# Editing a minibinder against a flavin reductase family protein

The target was a flavin reductase family protein from an unclassified Ruegeria.

Target sequence: MSTPKITASEHESVDETAFRQACGHFPTGVAIVTALDIEGRPIGLTSNSFTSAALSPPMVLWTIGPKSRSFDSFARARFYAVHILRDEQKEIAAHFAGRSDDKFRDLEWQAGTQGLPILPDFSVCMECAVEDVHPCGNQRLMIGRVVNIRQNESTGSLFYFHSTFGALDRPVTDQ

Starting minibinder: MKFNFSKYSELLIKAHFAIFDWVNDAISDEEAKNILLEIYEEFVKRGDEEGAEVVKEYLKEFEN

Co-folded model of the target and the binder:
């Protein structure tokens, strides 16, 4: 091929501040991901990196980084549950975004597939078997196969944009 | 049985999400610290000792 190939060593480095600012232009949903640690205790964190990845088989992905106190536990987990949040759920999202020592102390949950912590409220909960965990820079890319879906009625979704929560009520209806 | 939302002011939510943004590399260490210091000062101004203590614990992430 006569067309120049670009390799990683030939790329100009991108300023981290510029990258963060660019990513801030993309609104995301908000999810809480739960799992069990090696001792069978519940862990959970708020995530805005969740996305669907494939239909056949049904696959999802999200990322976790080393600043999370649960990083090692999630990287070893064989199962996790993704809770997509409704527009009224910014407080529980903030709770799981925080740094308390035991996020489940005053929170009831139900055991799902493989004993996974299933929170009492959500728009959709997807229970996932970990298919793979890949390095992705300083993060881990969590790739999961969906093995169970729970869905509640929901009229709105929680989203995160420019470091603020927003709410989408429902799709625009025809008038 | 239900999660008790009465403990979650808008200012406390902002504090938790400053940590969230920092954990996810969406803001720098300096930006996170500055946001948390402003929130801390506001909690102190309001006389909210519980909120101030939460933020004070968060600020420890930025100590050497």

All structures were computed rather than measured, as was every verdict on whether an edit strengthened, weakened or preserved binding.

## Phenylalanine 17 to tyrosine

Phe17, in the binder's first helix, lay against the target's Thr46, Ala93, Ala94, Ala97, Tyr160 and Phe165. Per the model, changing it to tyrosine probably impaired recognition of the target, so the starting design remained the running best. Tyr17 kept only the contact with Phe165, and the binder's Asp21 stopped packing against Tyr160. This largely nonpolar pocket seemed to have no place for an added hydroxyl.

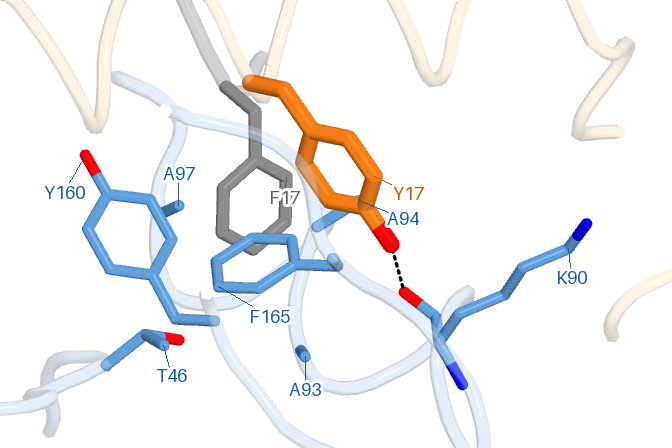
Phenylalanine 17 (gray) to tyrosine (orange), with target residues including Ala94, Tyr160 and Phe165 in blue. In every panel, a dashed line is a polar contact in that particular model; some don't hold up in repeat predictions, and the text doesn't count them.

## Phenylalanine 5 to proline

Phe5, in the binder's N-terminal loop, rested on the target's Glu91. The proline variant was predicted to bind more avidly than the running best, and it took that place. Pro5 still touched Glu91, and the binder's Phe3 now reached that residue too. Proline restricts the backbone, which may have steadied the loop against the target.

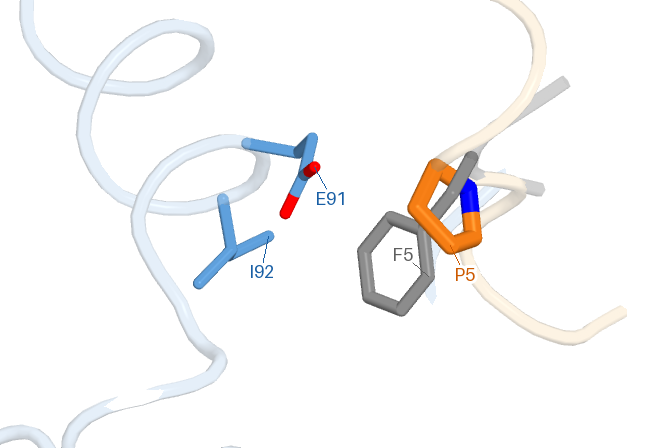
Phenylalanine 5 to proline, beside the target's Glu91 and Ile92.

## Phenylalanine 3 to tyrosine

In the same binder loop, Phe3 nestled against the target's Glu91, Ile92, His95 and Leu107. Tyrosine was evaluated here, and the computed call was unfavorable. Tyr3 kept those contacts, hydrogen-bonded to the backbone of Glu91 and Ile92, and made a backbone-to-backbone bond with Asp106. The contacts alone did not explain the decline, though shedding water from the hydroxyl may have cost more than the new bonds repaid.

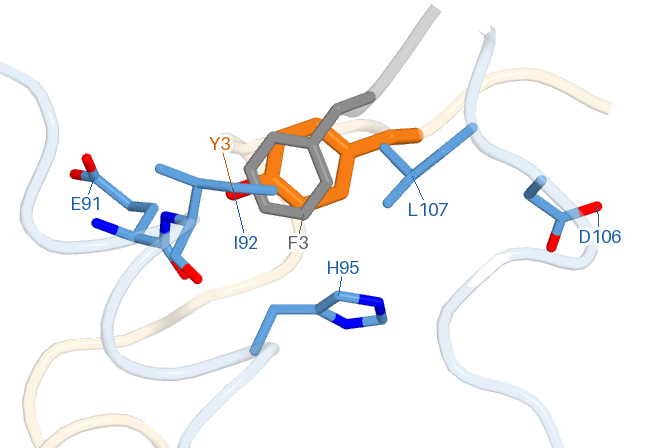
Phenylalanine 3 to tyrosine, among the target's Glu91, Ile92, His95, Asp106 and Leu107.

## Glutamate 61 to valine

Glu61, in the binder's third helix, formed salt bridges with the target's Arg69 and Arg99. In the model, valine here probably left recognition intact, and the running best kept its glutamate. Val61 gave up the salt bridges and only grazed Arg99. Such charge pairs may add little when water competes for both partners.

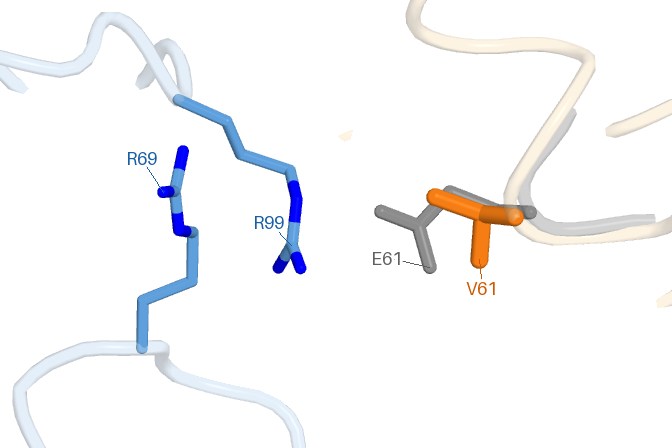
Glutamate 61 to valine, with the target's Arg69 and Arg99.

## Serine 28 to threonine

Ser28, in the loop after the binder's first helix, just brushed the target's Arg20. The threonine variant was expected to bind about as well as the running best and was not carried forward. Thr28 made the same faint contact, so its extra methyl group apparently found nothing useful to cover.

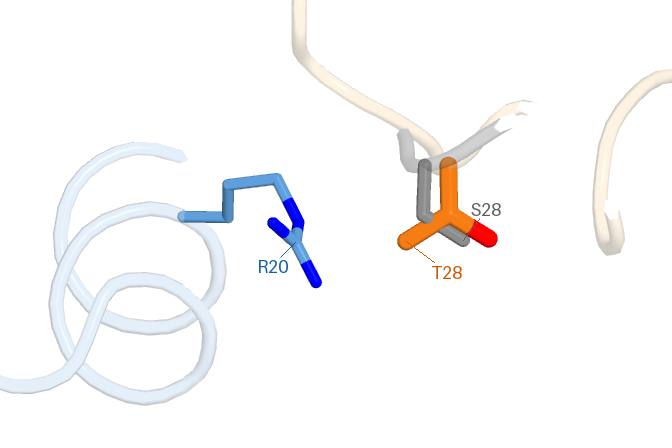
Serine 28 to threonine, near the target's Arg20.

## Phenylalanine 3 to methionine

Methionine was tried in place of the binder's Phe3, whose ring met the target's Glu91, Ile92, His95 and Leu107. The predicted effect on binding was strongly unfavorable. Met3 held only Ile92 and His95. Farther off, the binder's Ile13 lost the target's Phe165, and its Phe17 lost Thr46. A flexible nonpolar chain seemed a poor substitute for a broad, rigid ring, which may also have helped seat the helix.

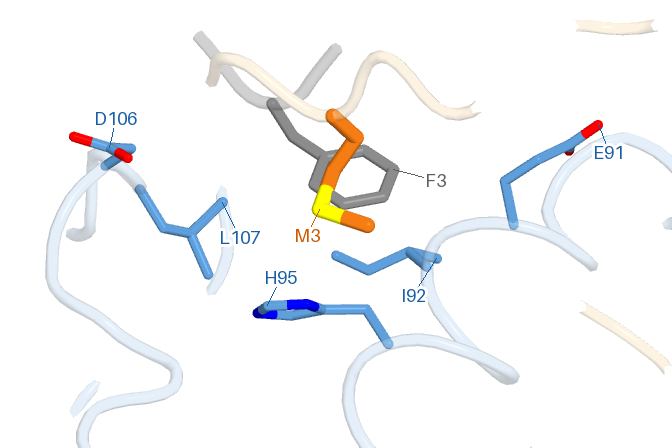
Phenylalanine 3 to methionine, with the target's Glu91, Ile92, His95 and Leu107.

## Phenylalanine 20 to arginine

Phe20, in the binder's first helix, covered the target's Thr46, Ser47, Asn48, Ala97 and Tyr160. According to the model, arginine here probably impaired recognition. Arg20 of the binder retained only Thr46 and Ala97, although the binder's Asp25 gained a hydrogen bond to the target's Asn138. The edit likely suffered from trading a close-fitting ring for a charge with no partner in the pocket.

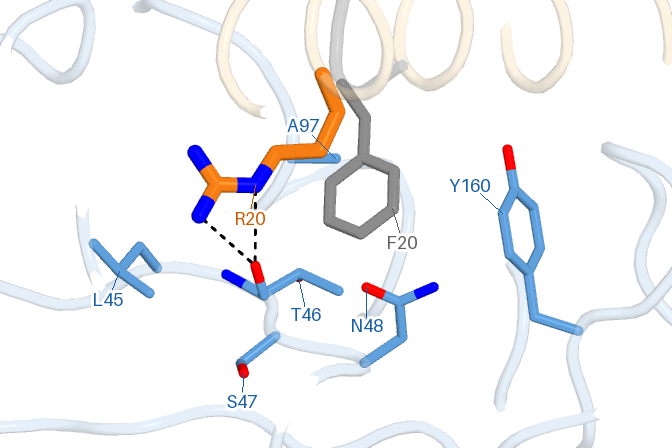
Phenylalanine 20 to arginine, with the target's Thr46, Ser47, Asn48, Ala97 and Tyr160.

## Histidine 16 to phenylalanine

His16, also in the binder's first helix, sat against the target's Ala94 and Gly98. The phenylalanine variant was predicted to bind less avidly than the running best. Phe16 touched the same residues, and the binder's Glu31 gained a salt bridge to the target's Arg20. However, the binder's Ile13, Phe17 and Asp21 lost their packing against Phe165, Thr46 and Tyr160, respectively. The larger ring may have nudged the helix out of its seat.

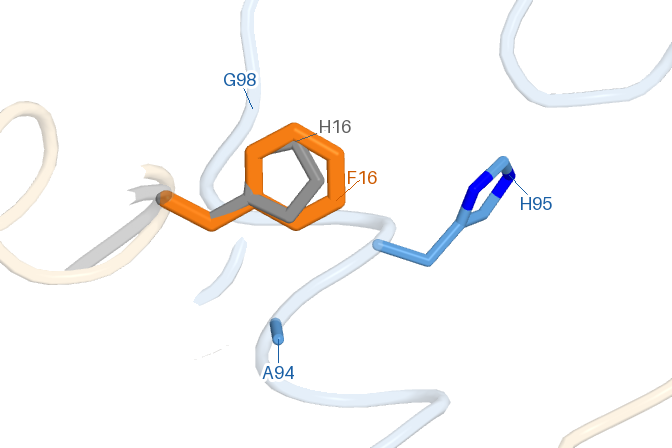
Histidine 16 to phenylalanine, beside the target's Ala94, His95 and Gly98.

## Valine 23 to isoleucine

Val23, at the end of the binder's first helix, contacted the target's Lys67 and Ser68. Isoleucine was assessed here, and the computed call was neutral, leaving the running best unchanged. Ile23 kept both contacts and reached Arg99, while the binder's Ile19 lost touch with that arginine. The gain and loss plausibly canceled.

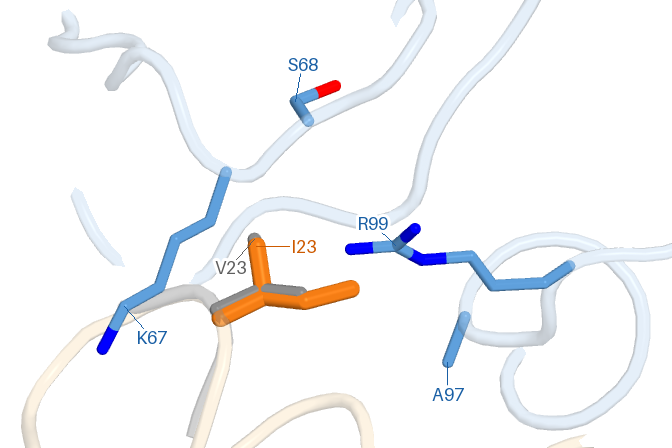
Valine 23 to isoleucine, with the target's Lys67, Ser68 and Arg99.

## Tryptophan 22 to tyrosine

The binder's Trp22, in the first helix, leaned on the target's Lys67 and shared a hydrogen bond with it involving the backbone. Per the model, tyrosine probably preserved recognition, and the edit was set aside. Tyr22 lost the hydrogen bond but still lay along Lys67, suggesting that either aromatic ring could cover the lysine adequately.

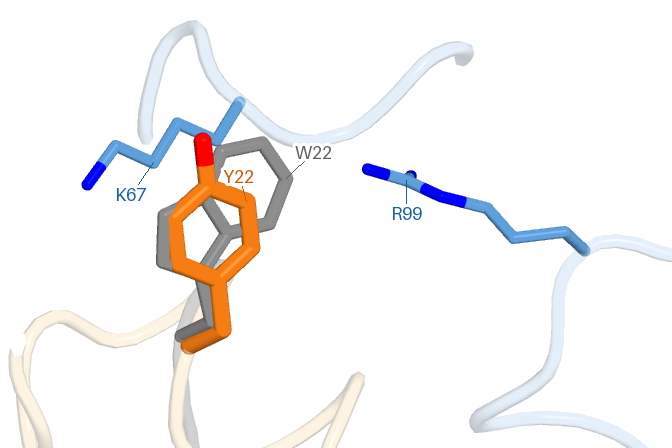
Tryptophan 22 to tyrosine, with the target's Lys67 and Arg99.

## Isoleucine 13 to valine

Ile13, early in the binder's first helix, touched the target's Lys90, Glu91, Ala94 and Phe165. The valine variant was expected to bind about as well as the running best, which kept isoleucine. Val13 no longer reached Lys90, and the binder's Glu10 came close to the like-charged Glu91 of the target. The retained nonpolar contacts with Ala94 and Phe165 were probably the more important ones.

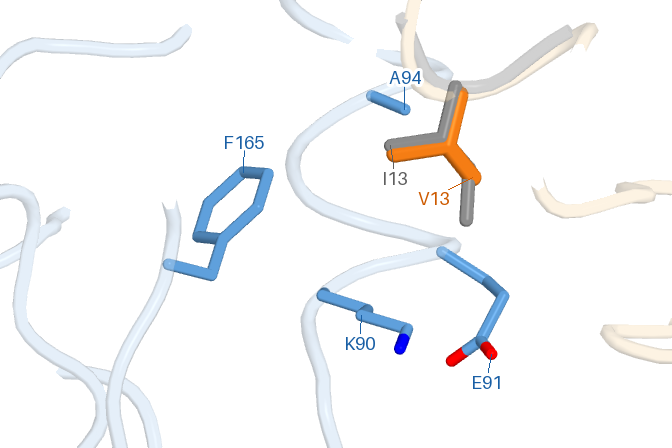
Isoleucine 13 to valine, among the target's Lys90, Glu91, Ala94 and Phe165.

## Phenylalanine 20 to tyrosine

Tyrosine was evaluated in place of the binder's Phe20, which lay over the target's Thr46, Ser47, Asn48, Ala97 and Tyr160. The predicted effect was unfavorable. Tyr20 hydrogen-bonded to Asn48, including its backbone, but lost Ser47. Together with the arginine variant, this suggested that the pocket preferred a plain ring to a side chain with a polar tip, even one that found a partner.

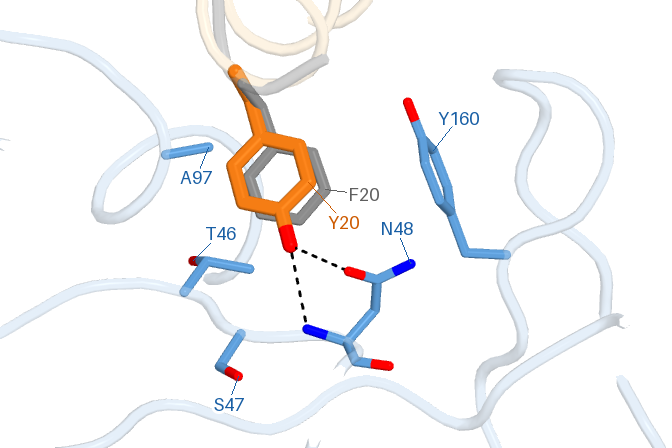
Phenylalanine 20 to tyrosine, with the target's Thr46, Ser47, Asn48, Ala97 and Tyr160.

## Phenylalanine 3 to lysine

The binder's Phe3, lodged against the target's Glu91, Ile92, His95 and Leu107, was changed to lysine. In the model, this probably impaired recognition severely. Lys3 made no lasting contact with the target, the binder's Pro5 lost Glu91, and its Phe17 lost Thr46. The charged chain likely preferred water to this patch, leaving the loop without an anchor.

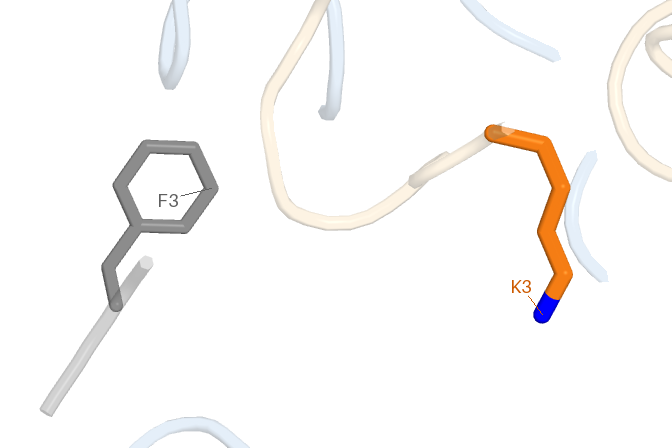
Phenylalanine 3 to lysine, with the old binder overlaid on the new pose and no target residue near enough to draw.

## Phenylalanine 17 to methionine

The binder's Phe17, in its pocket among the target's Thr46, Ala93, Ala94, Ala97, Tyr160 and Phe165, was changed to methionine. This variant was predicted to bind more avidly than the running best and replaced it, carrying Pro5 along. Met17 kept Ala94, Ala97, Tyr160 and Phe165 but not Thr46 or Ala93, so added contact was not the explanation. A tight pocket might accept a pliable nonpolar chain with less strain than a ring, which would also fit the tyrosine result.

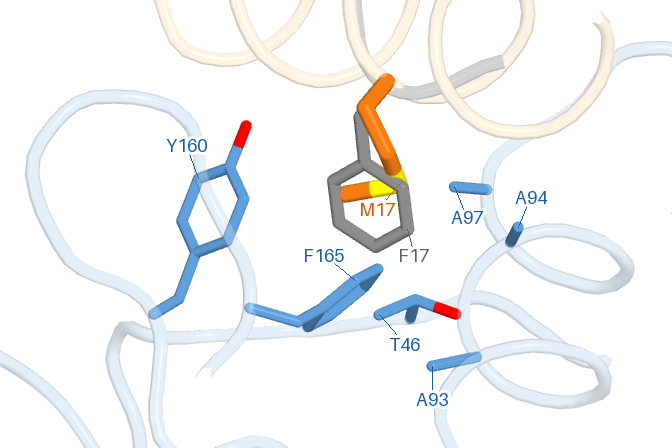
Phenylalanine 17 to methionine, with target residues including Ala94, Ala97, Tyr160 and Phe165.

## Glutamate 49 to lysine

Glu49, in the binder's third helix, had no persistent contact with the target. Lysine was evaluated here, and the computed call was neutral, so the edit was not kept. Lys49 also stayed clear of the target, probably too far away for the reversed charge to matter.

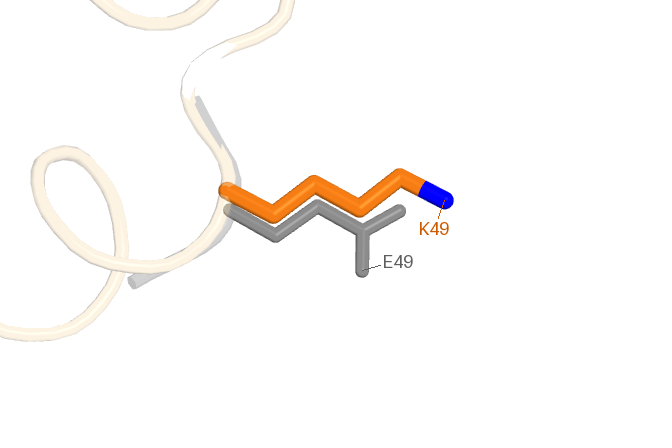
Glutamate 49 to lysine, with no target residue near enough to draw.

## Isoleucine 19 to methionine

Ile19, in the binder's first helix, rested against the target's Arg99. Per the model, methionine probably left recognition intact, and the running best stayed as it was. Met19 made the same contact. Either nonpolar side chain seemed able to lie along the arginine's hydrocarbon stem.

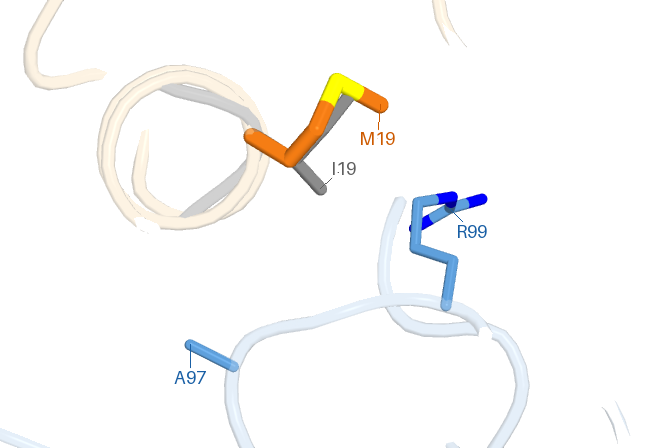
Isoleucine 19 to methionine, beside the target's Ala97 and Arg99.

## Glutamate 50 to aspartate

Glu50, in the binder's third helix, lay outside the interface. The aspartate variant was predicted to bind about as well as the running best and was not adopted. Asp50 kept the negative charge and likewise formed no steady contact, so the target presumably sensed little difference.

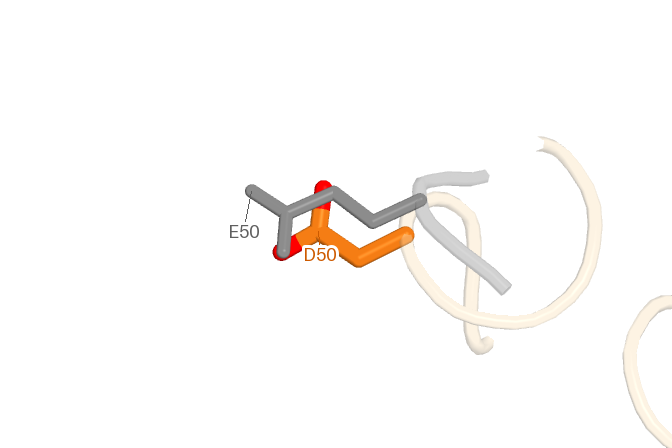
Glutamate 50 to aspartate, with no target residue within drawing range.

## Serine 28 to threonine alongside methionine 17

The binder's Ser28, which skimmed the target's Arg20, was again changed to threonine, now with Met17 in place. The computed call was neutral, and serine stayed. Thr28 made only glancing contact with that arginine, again suggesting a minor role for this loop position.

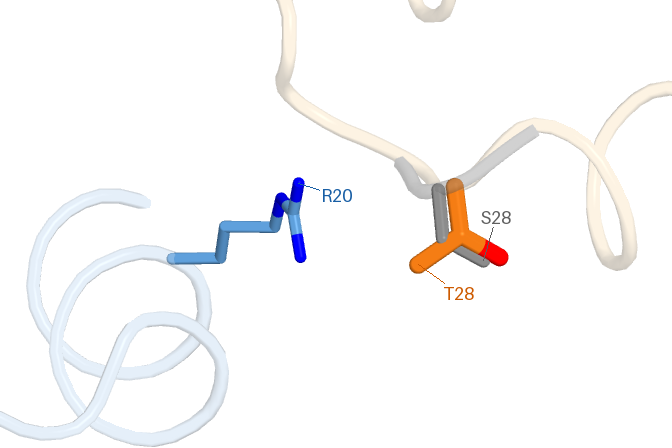
Serine 28 to threonine in the Met17 design, near the target's Arg20.

## The best design

The best design overall carried phenylalanine 5 to proline and phenylalanine 17 to methionine. It was predicted to bind far better than the starting design, and its interface was modelled with confidence.

Final minibinder: MKFNPSKYSELLIKAHMAIFDWVNDAISDEEAKNILLEIYEEFVKRGDEEGAEVVKEYLKEFEN

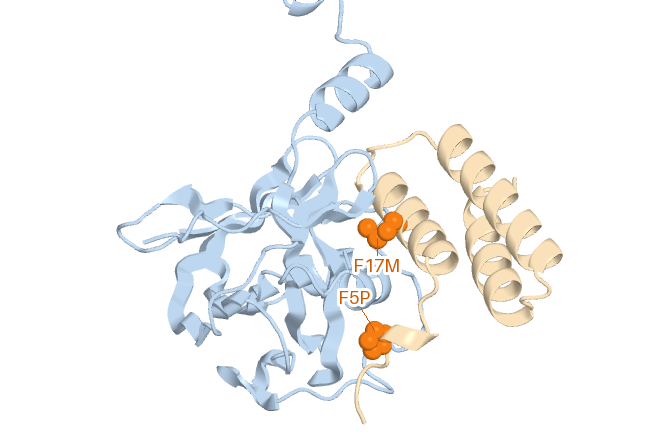
The final complex, with the target in pale blue, the binder in pale orange and the changed side chains, Pro5 and Met17, as orange spheres.

## What this target wants from a binder

The predictions favored an interface carried by the binder's N-terminal loop and one face of its first helix. In the loop, they favored phenylalanine at position 3, against the target's Glu91, Ile92, His95 and Leu107, with proline nearby at position 5. On the helix, they favored a flexible nonpolar methionine at 17, among the target's Ala94, Ala97, Tyr160 and Phe165, and phenylalanine at 20, over Thr46, Ser47 and Asn48. Histidine was preferred to the bulkier phenylalanine at 16.

The model tolerated similar side chains at binder positions 13, 19, 22, 23, 28 and 50, a charge reversal at 49 and the loss of the salt bridges at 61. The binder's Tyr8, Asp21 and Tyr58 hydrogen-bonded to the target's His95, its Tyr160 and Ser163, and the backbone of its Arg99, respectively, but were never edited, so their importance remained untested.

Above all, the predictions argued against giving up the ring at binder position 3. They also disfavored a positive charge at 3 or 20 and a tyrosine hydroxyl at 3, 17 or 20. At these anchors, a good nonpolar fit appeared to count for more than added hydrogen bonds.